# Recognition of a helix-and-loop surface on Nob1

An asparagine sits in a loop just beyond a helix of the archaeal endoribonuclease Nob1, offering an amide that can both donate and accept hydrogen bonds. Around it lie an arginine on a strand and a helical patch of tyrosine, leucine and isoleucine. The binder facing this surface is a helical miniprotein of 73 residues.

Target sequence: MMMQCSAVERLVLDSSALIEGFVPPANYEIYIPPGVAEEVRDKSLDFTLLKIVSPSRYNTKLAVKAAKETGDFPSLSNVDIEVIALAIQLNAKIVTDDYAIQNVASHLGLDFEGVHQEKIKEKRKWKWRCTSCGRYFNHYYEQCPVCGGELKRVKSSGKKL

Starting binder: NSKLSKEEVKEIAKELREIYKEYKELHKKGLATYLEYDNAIMQYNDIVPKSESDELGMVMFEVMKKGRKLFRQ

Here is the predicted structure of the unmutated complex.
């Protein structure tokens, strides 16, 4: 795997996303803040693929400010703030079904997605997967743009057009 | 190494902004990808948060946000 030549996509998960067993595409790094790690400590989860990273004070203050600006701060726990702050810090996508987290992420210009699978009903589904690094693409490439491996067509979930 | 000198903060802030300016020009020429930009910026993603510098935190967020807008995908 030739990942040294390209960026790896980064995800930050909240506690419920992690417990619900969100399965990322290959080639993603999964991060959680300490508060999420504490909330899921007693679950039967494999932590060897998770990176626990504390958000900085600056990014925590930025997350709080953003949450107050959207009006969502009263509905967000300290752990939810850690999730948002860590996503700011890592330039990461947030995986969550929590509307308040999503609203703050949108305000900050961060990407997010929900945990549930039914959102995939559009033509913009993944169509290709690299057989070497496992990354998904919406477009065919003769060689994987990340690692140079061969792409194979994959069947998308959600067959309706 | 939680503290950086004023000179170190200023130098890193300048380097981060220069990376963005370079990649903006490369992008105009079709010579850069978002992945290359992200790799360049993320060289600082250990020292910046550990420094607890408000200035560097602000600059890092700025160049990350500008990069996402520049490379829109």
């Amino acid at each position: 795997m030739m990942m040294q030549c390209s960026a790896v996509e980064r995800l930050v998960l909240d506690s419920s996303a992690l417990i619900e067993g969100f399965v990322p595409p290959a080639n993603y790094e999964i991060y959680i803040p300490p508060g999420v790690a504490e909330e899921v400590r007693d679950k039967s989860l494999d932590f060897t693929l998770l990176k626990i990273v504390s958000p900085s004070r600056y990014n925590t203050k930025l997350a709080v400010k953003a949450a107050k600006e959207t009006g969502d701060f009263p509905s967000l726990s300290n752990v939810d703030i850690e999730v948002i702050a860590l996503a700011i810090q890592l330039n990461a996508k947030i995986v969550t079904d929590d509307y308040a987290i999503q609203n703050v992420a949108s305000h900050l210009g961060l990407d997010f997605e929900g945990v549930h699978q039914e959102k995939i009903k559009e033509k913009r589904k993944w169509k290709w997967r690299c057989t070497s690094c496992g990354r998904y693409f919406n477009h065919y490439y003769e060689q994987c743009p990340v690692c140079g491996g061969e792409l194979k067509r994959v069947k998308s979930s959600g067959k309706k057009l | 190494n939680s503290k950086l000198s004023k000179e170190e903060v200023k130098e890193i802030a300048k380097e981060l902004r220069e990376i963005y300016k370079e990649y903006k020009e490369l992008h105009k020429k079709g010579l850069a990808t978002y992945l290359e930009y992200d790799n360049a910026i993320m060289q600082y993603n250990d020292i910046v948060p550990k420094s607890e510098s408000d200035e560097l935190g602000m600059v890092m967020f700025e160049v990350m946000k500008k990069g996402r807008k520049l490379f829109r995908q």

All structures and binding outcomes here are computer predictions, not measurements.

The asparagine is target N91. At the start, the binder's Y34 and R68 hydrogen-bond to it, and its M64 rests against it. Binder D38 and M42 meet target R10, binder F61 lies on target L62 and I88, and binder D54 lies on target Y58. Each variant is made from, and compared with, the best design so far, called the reference. Mutations always refer to the binder.

## 1. R68M

The R68M variant's predicted affinity sinks far below the reference. R68, on helix 3, hydrogen-bonds to target N91 and the backbone of target G109. Methionine has much of arginine's length but cannot donate such bonds, which may explain why no reliable pose emerges. The arginine stays.

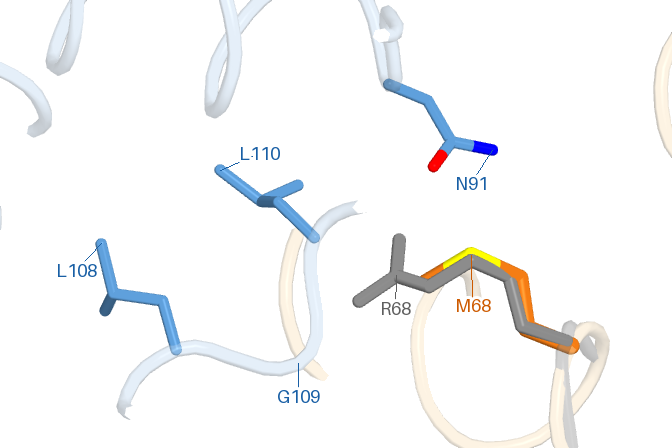
R68M is overlaid on the earlier pose near target N91 and G109, with the old side chain gray, the new one orange and target residues blue. Throughout, dashed lines are the polar contacts of just the one model drawn; the text follows the consensus of the predictions, so the two can differ.

## 2. P49Y + G57A + M64F

The modelled interaction of P49Y + G57A + M64F gains greatly in strength. On helix 2, P49 rests on target Q89, whereas Y49 also covers target S56 and hydrogen-bonds to target N59. On helix 3, A57 presses on target Y58, which glycine only grazes, and F64 takes over methionine's contact with target N91.

The pose shifts. Binder D38 gains a hydrogen bond to target N91 and binder N45 one to the backbone of target Q89, while binder D54 loses its salt bridge to target K61. A closer fit is a plausible cause, though no single mutation can be credited. This variant becomes the reference.

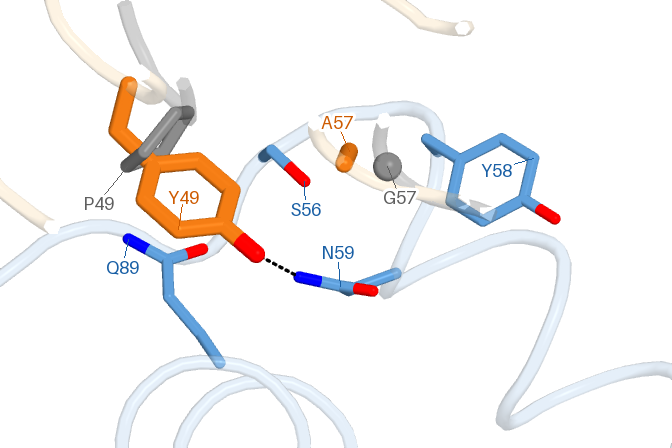
P49Y and G57A are shown with target S56, Y58, N59 and Q89.

## 3. L35A + Y49R

The predicted outcome of L35A + Y49R is a large loss of binding. A35, on helix 2, picks up a contact with target A7 that leucine does not steadily make. R49, however, gives up tyrosine's packing and its bond to target N59, only brushing target V53, S54 and Q89. A flexible, charged chain is probably a poor substitute for the ring, and neither mutation is kept.

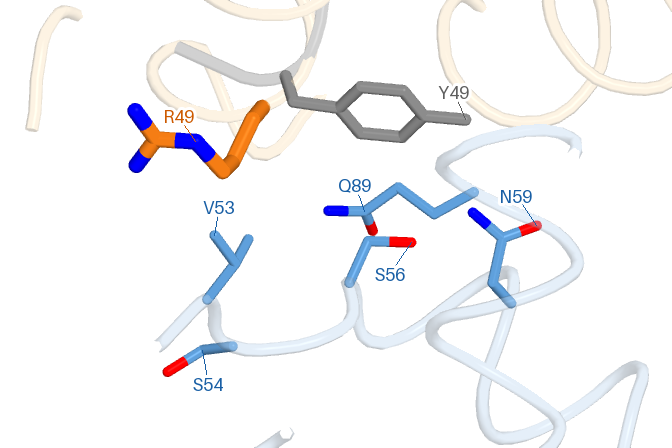
Y49R is shown with target V53, S54, S56, N59 and Q89.

## 4. R72Y

The R72Y variant's computed affinity stays about level with the reference. R72, in the binder's terminal loop, forms a salt bridge with target D111, while tyrosine finds no lasting partner. The bridge therefore seems dispensable, but with nothing gained the reference stands.

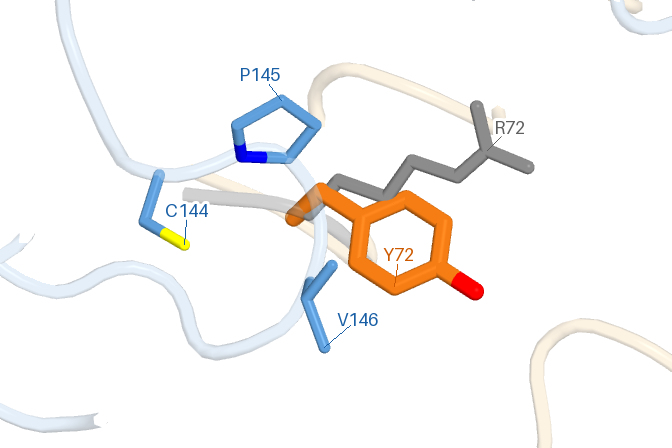
R72Y is shown near target C144, P145 and V146, with the old binder overlaid on the new pose.

## 5. F64Y + R72Y

The interaction made by F64Y + R72Y is predicted to lose strength. Y64 still lies against target N91, Y72 again gives up the salt bridge, and the pose shifts. Since R72Y alone is neutral, suspicion falls on the added hydroxyl at position 64, which may be awkward to accommodate. Both mutations are dropped.

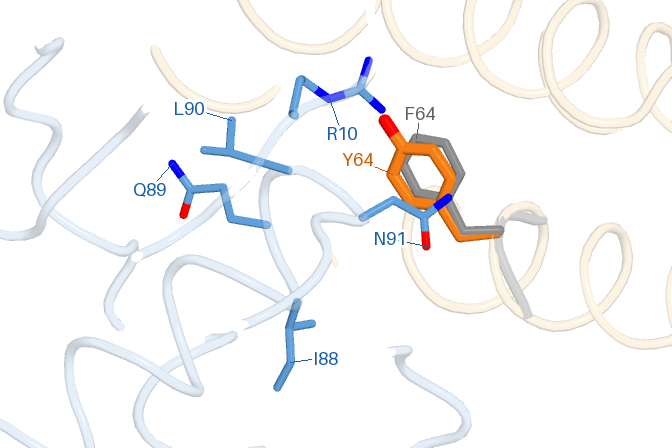
F64Y is shown with target R10, I88, Q89, L90 and N91.

## 6. R68F

R68F brings a large loss of predicted binding. In the reference, R68 hydrogen-bonds to target N91 and the backbones of target L108 and G109. Phenylalanine merely skims G109, and binder R72 also loses its salt bridge. As with methionine, nonpolar bulk apparently cannot replace hydrogen-bond donors, so R68 remains.

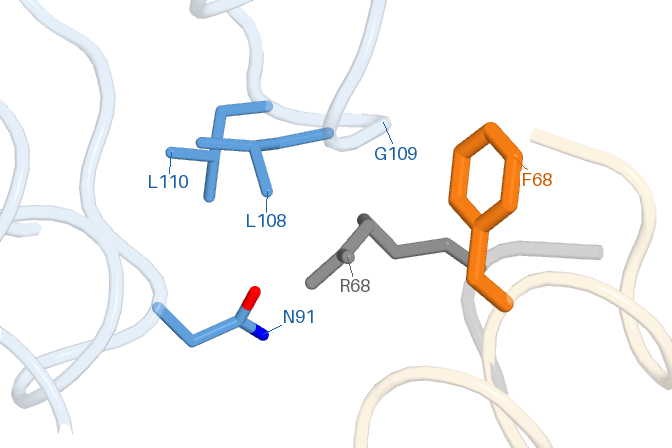
R68F is shown with target N91, L108, G109 and L110.

## 7. M58I + R68E

The expected affinity of M58I + R68E falls far below the reference. No dependable pose remains in which to see whether isoleucine preserves the contact of binder M58 with target Y58. Glutamate at 68 would offer a negative charge to backbone carbonyls that need donors, making it the likelier culprit. The pair is discarded.

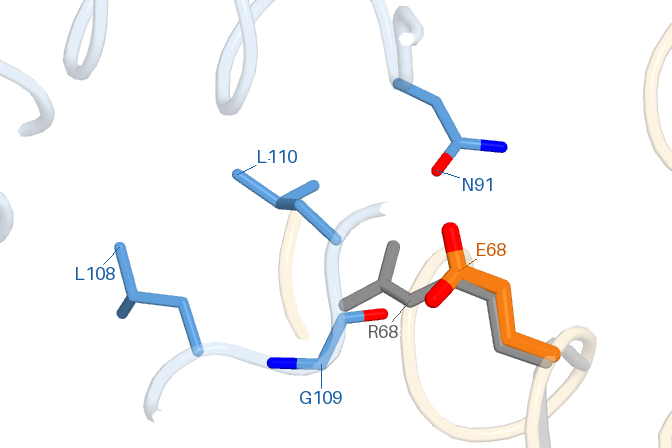
R68E is overlaid on the earlier pose near target N91, L108, G109 and L110.

## 8. N45D

The modelled interaction weakens sharply with N45D. N45, on helix 2, hydrogen-bonds to the backbone of target Q89, while aspartate makes only glancing contact with target Q89 and L90. The bond from binder Y49 to target N59 disappears too. The two side chains are nearly the same shape, so the loss probably comes from exchanging a donor for a negative charge. N45 is retained.

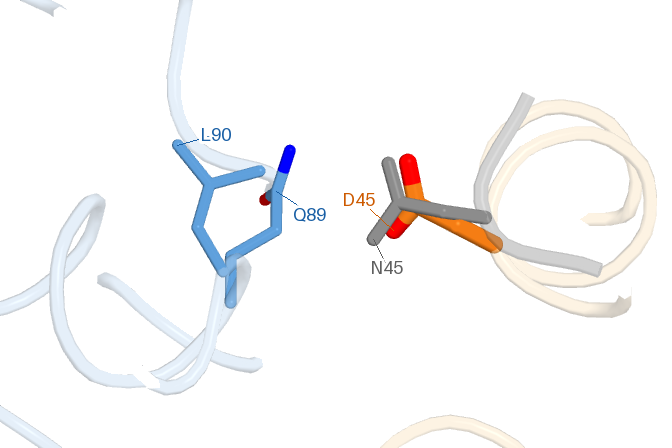
N45D is shown with target Q89 and L90.

## 9. Y49L + A57F

The computed outcome of Y49L + A57F is much weaker binding. L49 keeps contact with target Q89 but loses target S56 and N59. F57 reaches S56 as well as target Y58, yet binder N45 loses its backbone bond. The missing tyrosine, crowding by the new ring, or both could be responsible, and the reference is unchanged.

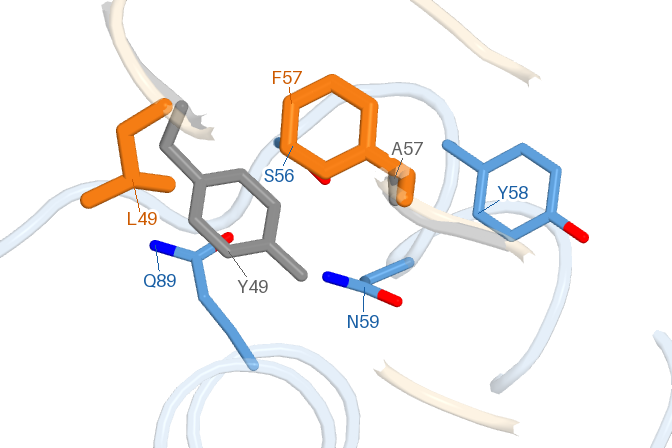
Y49L and A57F are shown with target S56, Y58, N59 and Q89.

## 10. F64Q + R68Q

The F64Q + R68Q variant's predicted affinity drops far below the reference, and its pose is uncertain. The mutations remove both the ring against target N91 and the arginine bonded to it. Glutamine can donate hydrogen bonds, but it is shorter than arginine and uncharged, so polarity alone may not suffice. Neither change is carried forward.

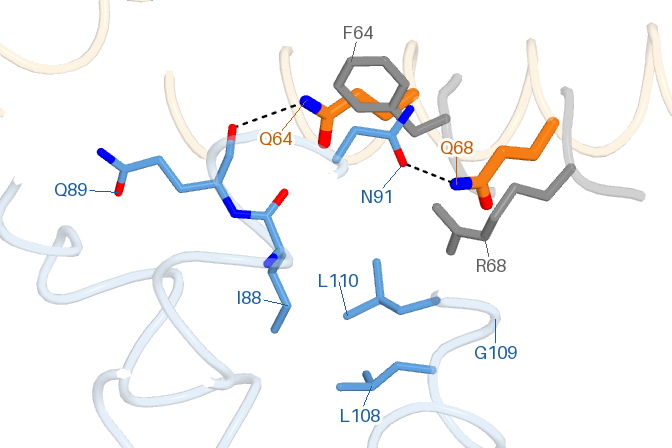
R68Q and F64Q are shown with target I88, Q89, N91, L108, G109 and L110.

## 11. M42D + R68L + R72K

The interaction of M42D + R68L + R72K is computed to be far weaker, again without a trustworthy pose. D42 replaces a methionine lying on target R10, K72 conserves the loop's positive charge, and L68 removes the arginine's donors. Earlier results suggest that R68L could account for the loss, leaving the other two hard to judge. All are dropped.

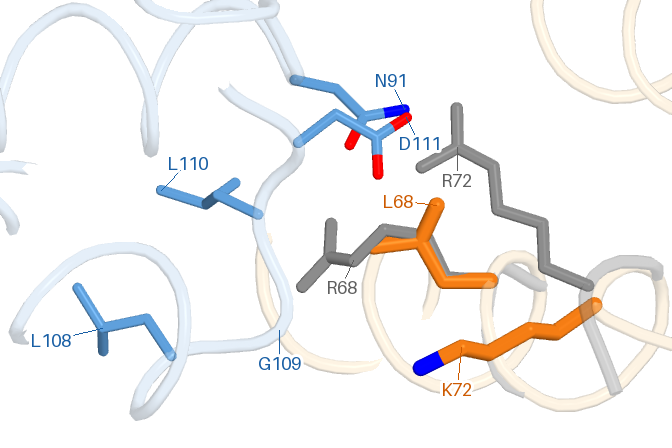
R68L and R72K are overlaid on the earlier pose near target N91, L108, G109 and D111.

## 12. R72N

The outcome of R72N is a predicted gain in binding. The salt bridge to target D111 goes, and asparagine makes no persistent contact in its place. Tyrosine loses the same bridge without benefit, so the contacts do not explain the gain. This variant becomes the reference.

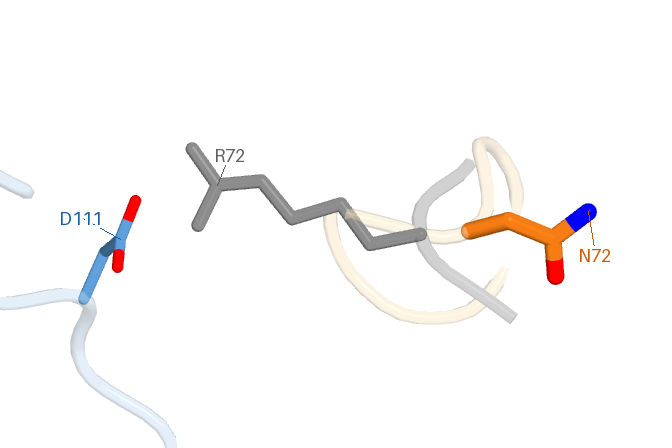
R72N is shown with target D111.

## 13. M58K

The M58K variant's modelled affinity stays close to the reference. On helix 3, lysine lies against target Y58 as methionine does, presumably using the hydrocarbon part of its chain. The position appears to tolerate a charged tip, but M58 is kept.

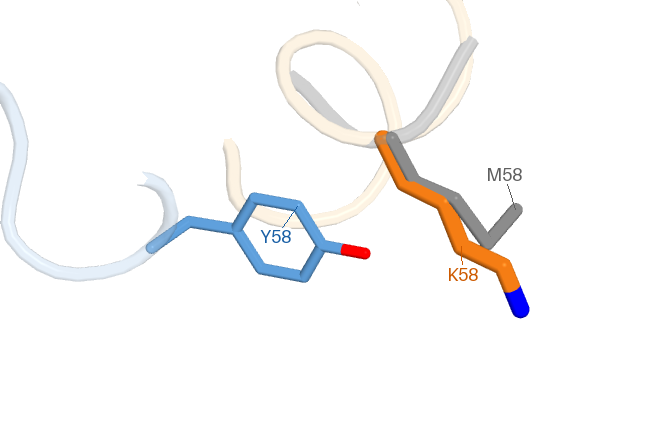
M58K is shown with target Y58.

## 14. Y49N + F64Q

The predicted interaction loses much of its strength with Y49N + F64Q. N49 still touches target Q89 and Q64 still touches target N91, but tyrosine's contacts with target S56 and N59 vanish, along with the backbone bond of binder N45. Small amides probably cover this surface less well than rings, even though the surface is polar. Both rings stay.

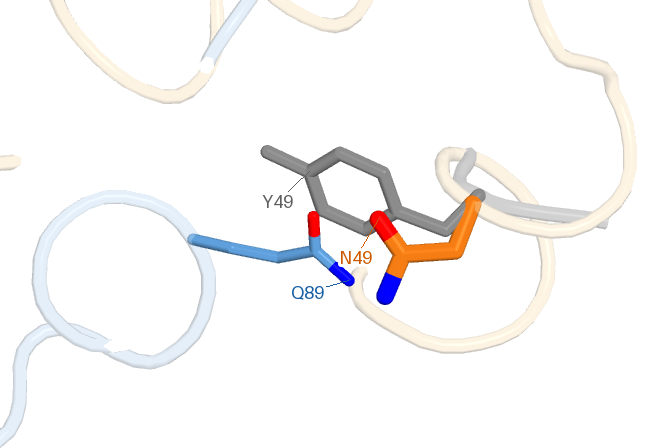
Y49N is shown with target Q89, with the old binder overlaid on the new pose.

## 15. D54Y + F61V + R68A

D54Y + F61V + R68A gives a large loss of computed binding. Y54 stays on target Y58 but forfeits the salt bridge that aspartate makes with target R57 in this reference. F61, on helix 3, spans target L62, I88 and L108, whereas valine reaches only L62. A68 loses the arginine's contacts, and the pose shifts. The blame cannot be apportioned, and the variant is set aside.

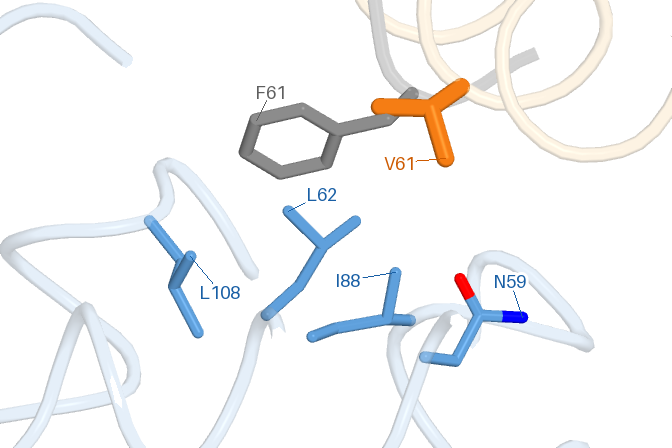
F61V is shown with target N59, L62, I88 and L108.

## 16. F61Y + F64Q

The expected affinity of F61Y + F64Q sinks far below the reference. Y61 holds target L62 and I88 but loses target L108, while Q64 remains against target N91. A hydroxyl may be unwelcome among these aliphatic side chains, although F64Q appears in other weak variants and could contribute. Neither mutation is adopted.

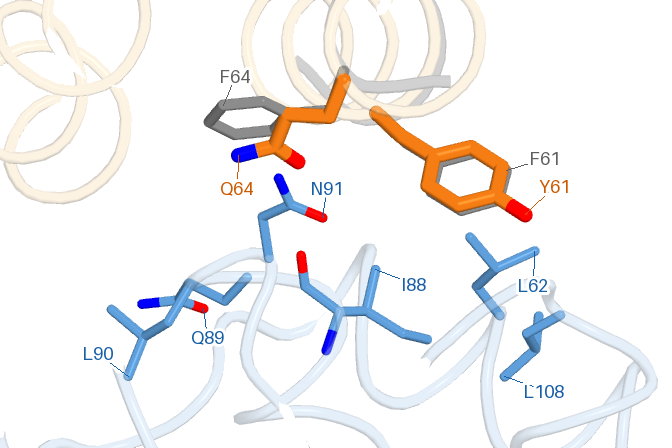
F61Y and F64Q are shown with target L62, I88, Q89, L90, N91 and L108.

## 17. F61I + F64W

The modelled interaction of F61I + F64W loses strength. W64 spreads from target N91 onto target Q89 and L90, but I61 no longer reaches target L108. Wider contact at 64 may fail to repay a less well filled hydrophobic patch at 61. The reference holds.

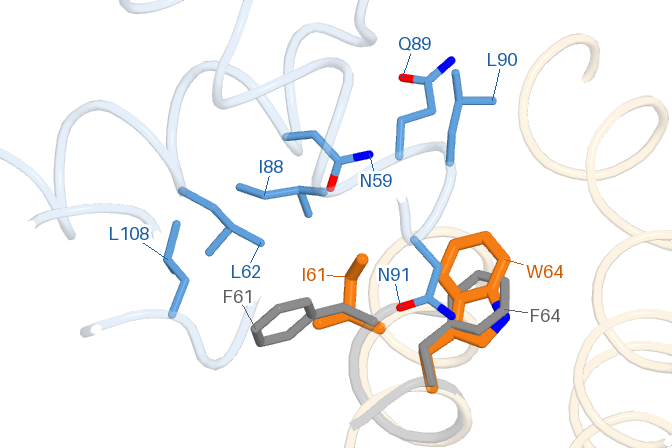
F61I and F64W are shown with target L62, I88, Q89, L90, N91 and L108.

## 18. L35Y + Y49W

The predicted outcome of L35Y + Y49W is a large loss of binding. Y35 loses the contact with target A7 that leucine makes in this reference. W49 leaves target S56, lies across target Y58, N59, L62, I88 and Q89, and hydrogen-bonds to the backbone of Q89.

The pose shifts, and binder Y34 loses its bond to target N91. Binder D54 and M58 stop packing on target Y58, although D54 now hydrogen-bonds to it and binder E52 moves against it. The larger rings may win local contact at the expense of the overall fit, and both are rejected.

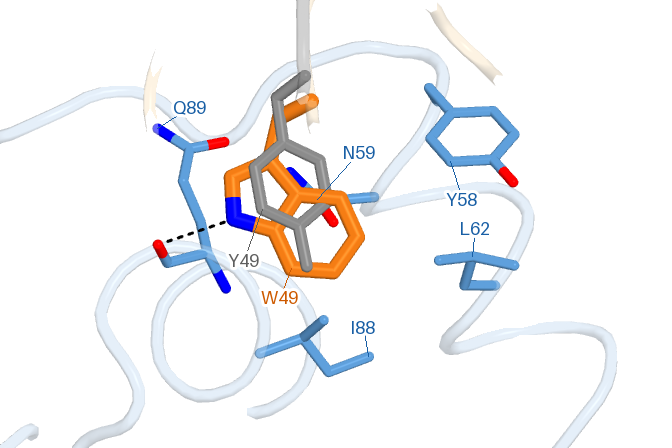
Y49W is shown with target Y58, N59, L62, I88 and Q89, with the old binder overlaid on the new pose.

## 19. L35I + F61W

The L35I + F61W variant's predicted affinity rises above the reference. I35 preserves the contact with target A7. W61 keeps target L62, I88 and L108 and extends to target L110. Fuller coverage of the hydrophobic patch is the likely reason, though the mutations are not tested separately. Both are kept.

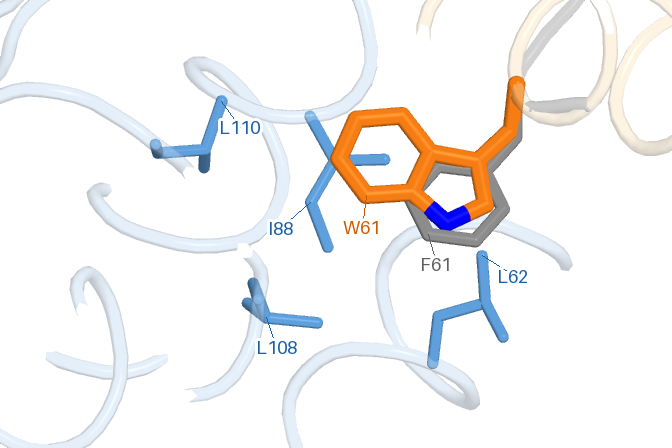
F61W is shown with target L62, I88, L108 and L110, with the old binder overlaid on the new pose.

## What Nob1 asks of a binder

The best design carries L35I + P49Y + G57A + F61W + M64F + R72N. It has a confidently modelled interface and is predicted to bind far better than the starting design.

Final binder: NSKLSKEEVKEIAKELREIYKEYKELHKKGLATYIEYDNAIMQYNDIVYKSESDELAMVMWEVFKKGRKLFNQ

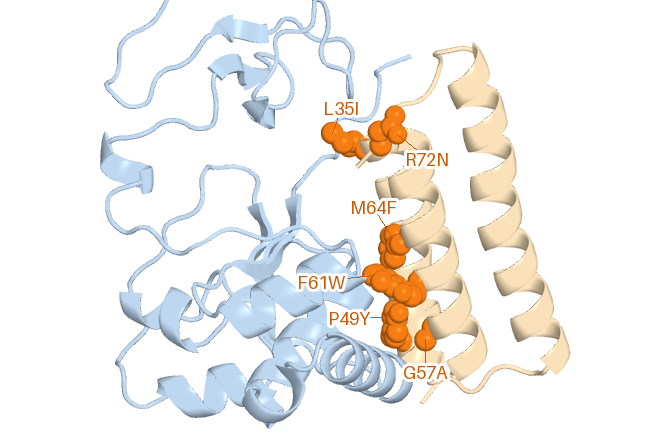
The whole final complex is shown with the target pale blue, the binder pale orange and the side chains that differ from the start as orange spheres.

The predictions favor hydrogen-bond donors facing the target's backbone. The clearest cases, each supported by single mutations, are binder R68, which bonds to target N91, L108 and G109, and binder N45, which bonds to target Q89. Binder Y34 and D38 complete the network around N91, with D38 also pairing with target R10, though neither is varied here.

The predictions also favor aromatic rings matched to their sites, on evidence from combined mutations. These are tryptophan at binder position 61 for the target's leucine and isoleucine patch, tyrosine at 49 for target S56, N59 and Q89, and phenylalanine at 64 against target N91. Smaller contacts come from binder I35 on target A7, binder M42 on target R10, and binder D54, A57 and M58 on target Y58. Lysine serves about equally well at 58, and asparagine is preferred at 72, where a salt bridge appears unnecessary.

The changes to avoid are replacing R68, putting aspartate at 45, and probably shrinking the rings at 49, 61 or 64 or adding a hydroxyl at 61 or 64. Extra bulk is no general remedy, since the variants with tryptophan at 49 or 64 make broader contact there yet are predicted to bind less well.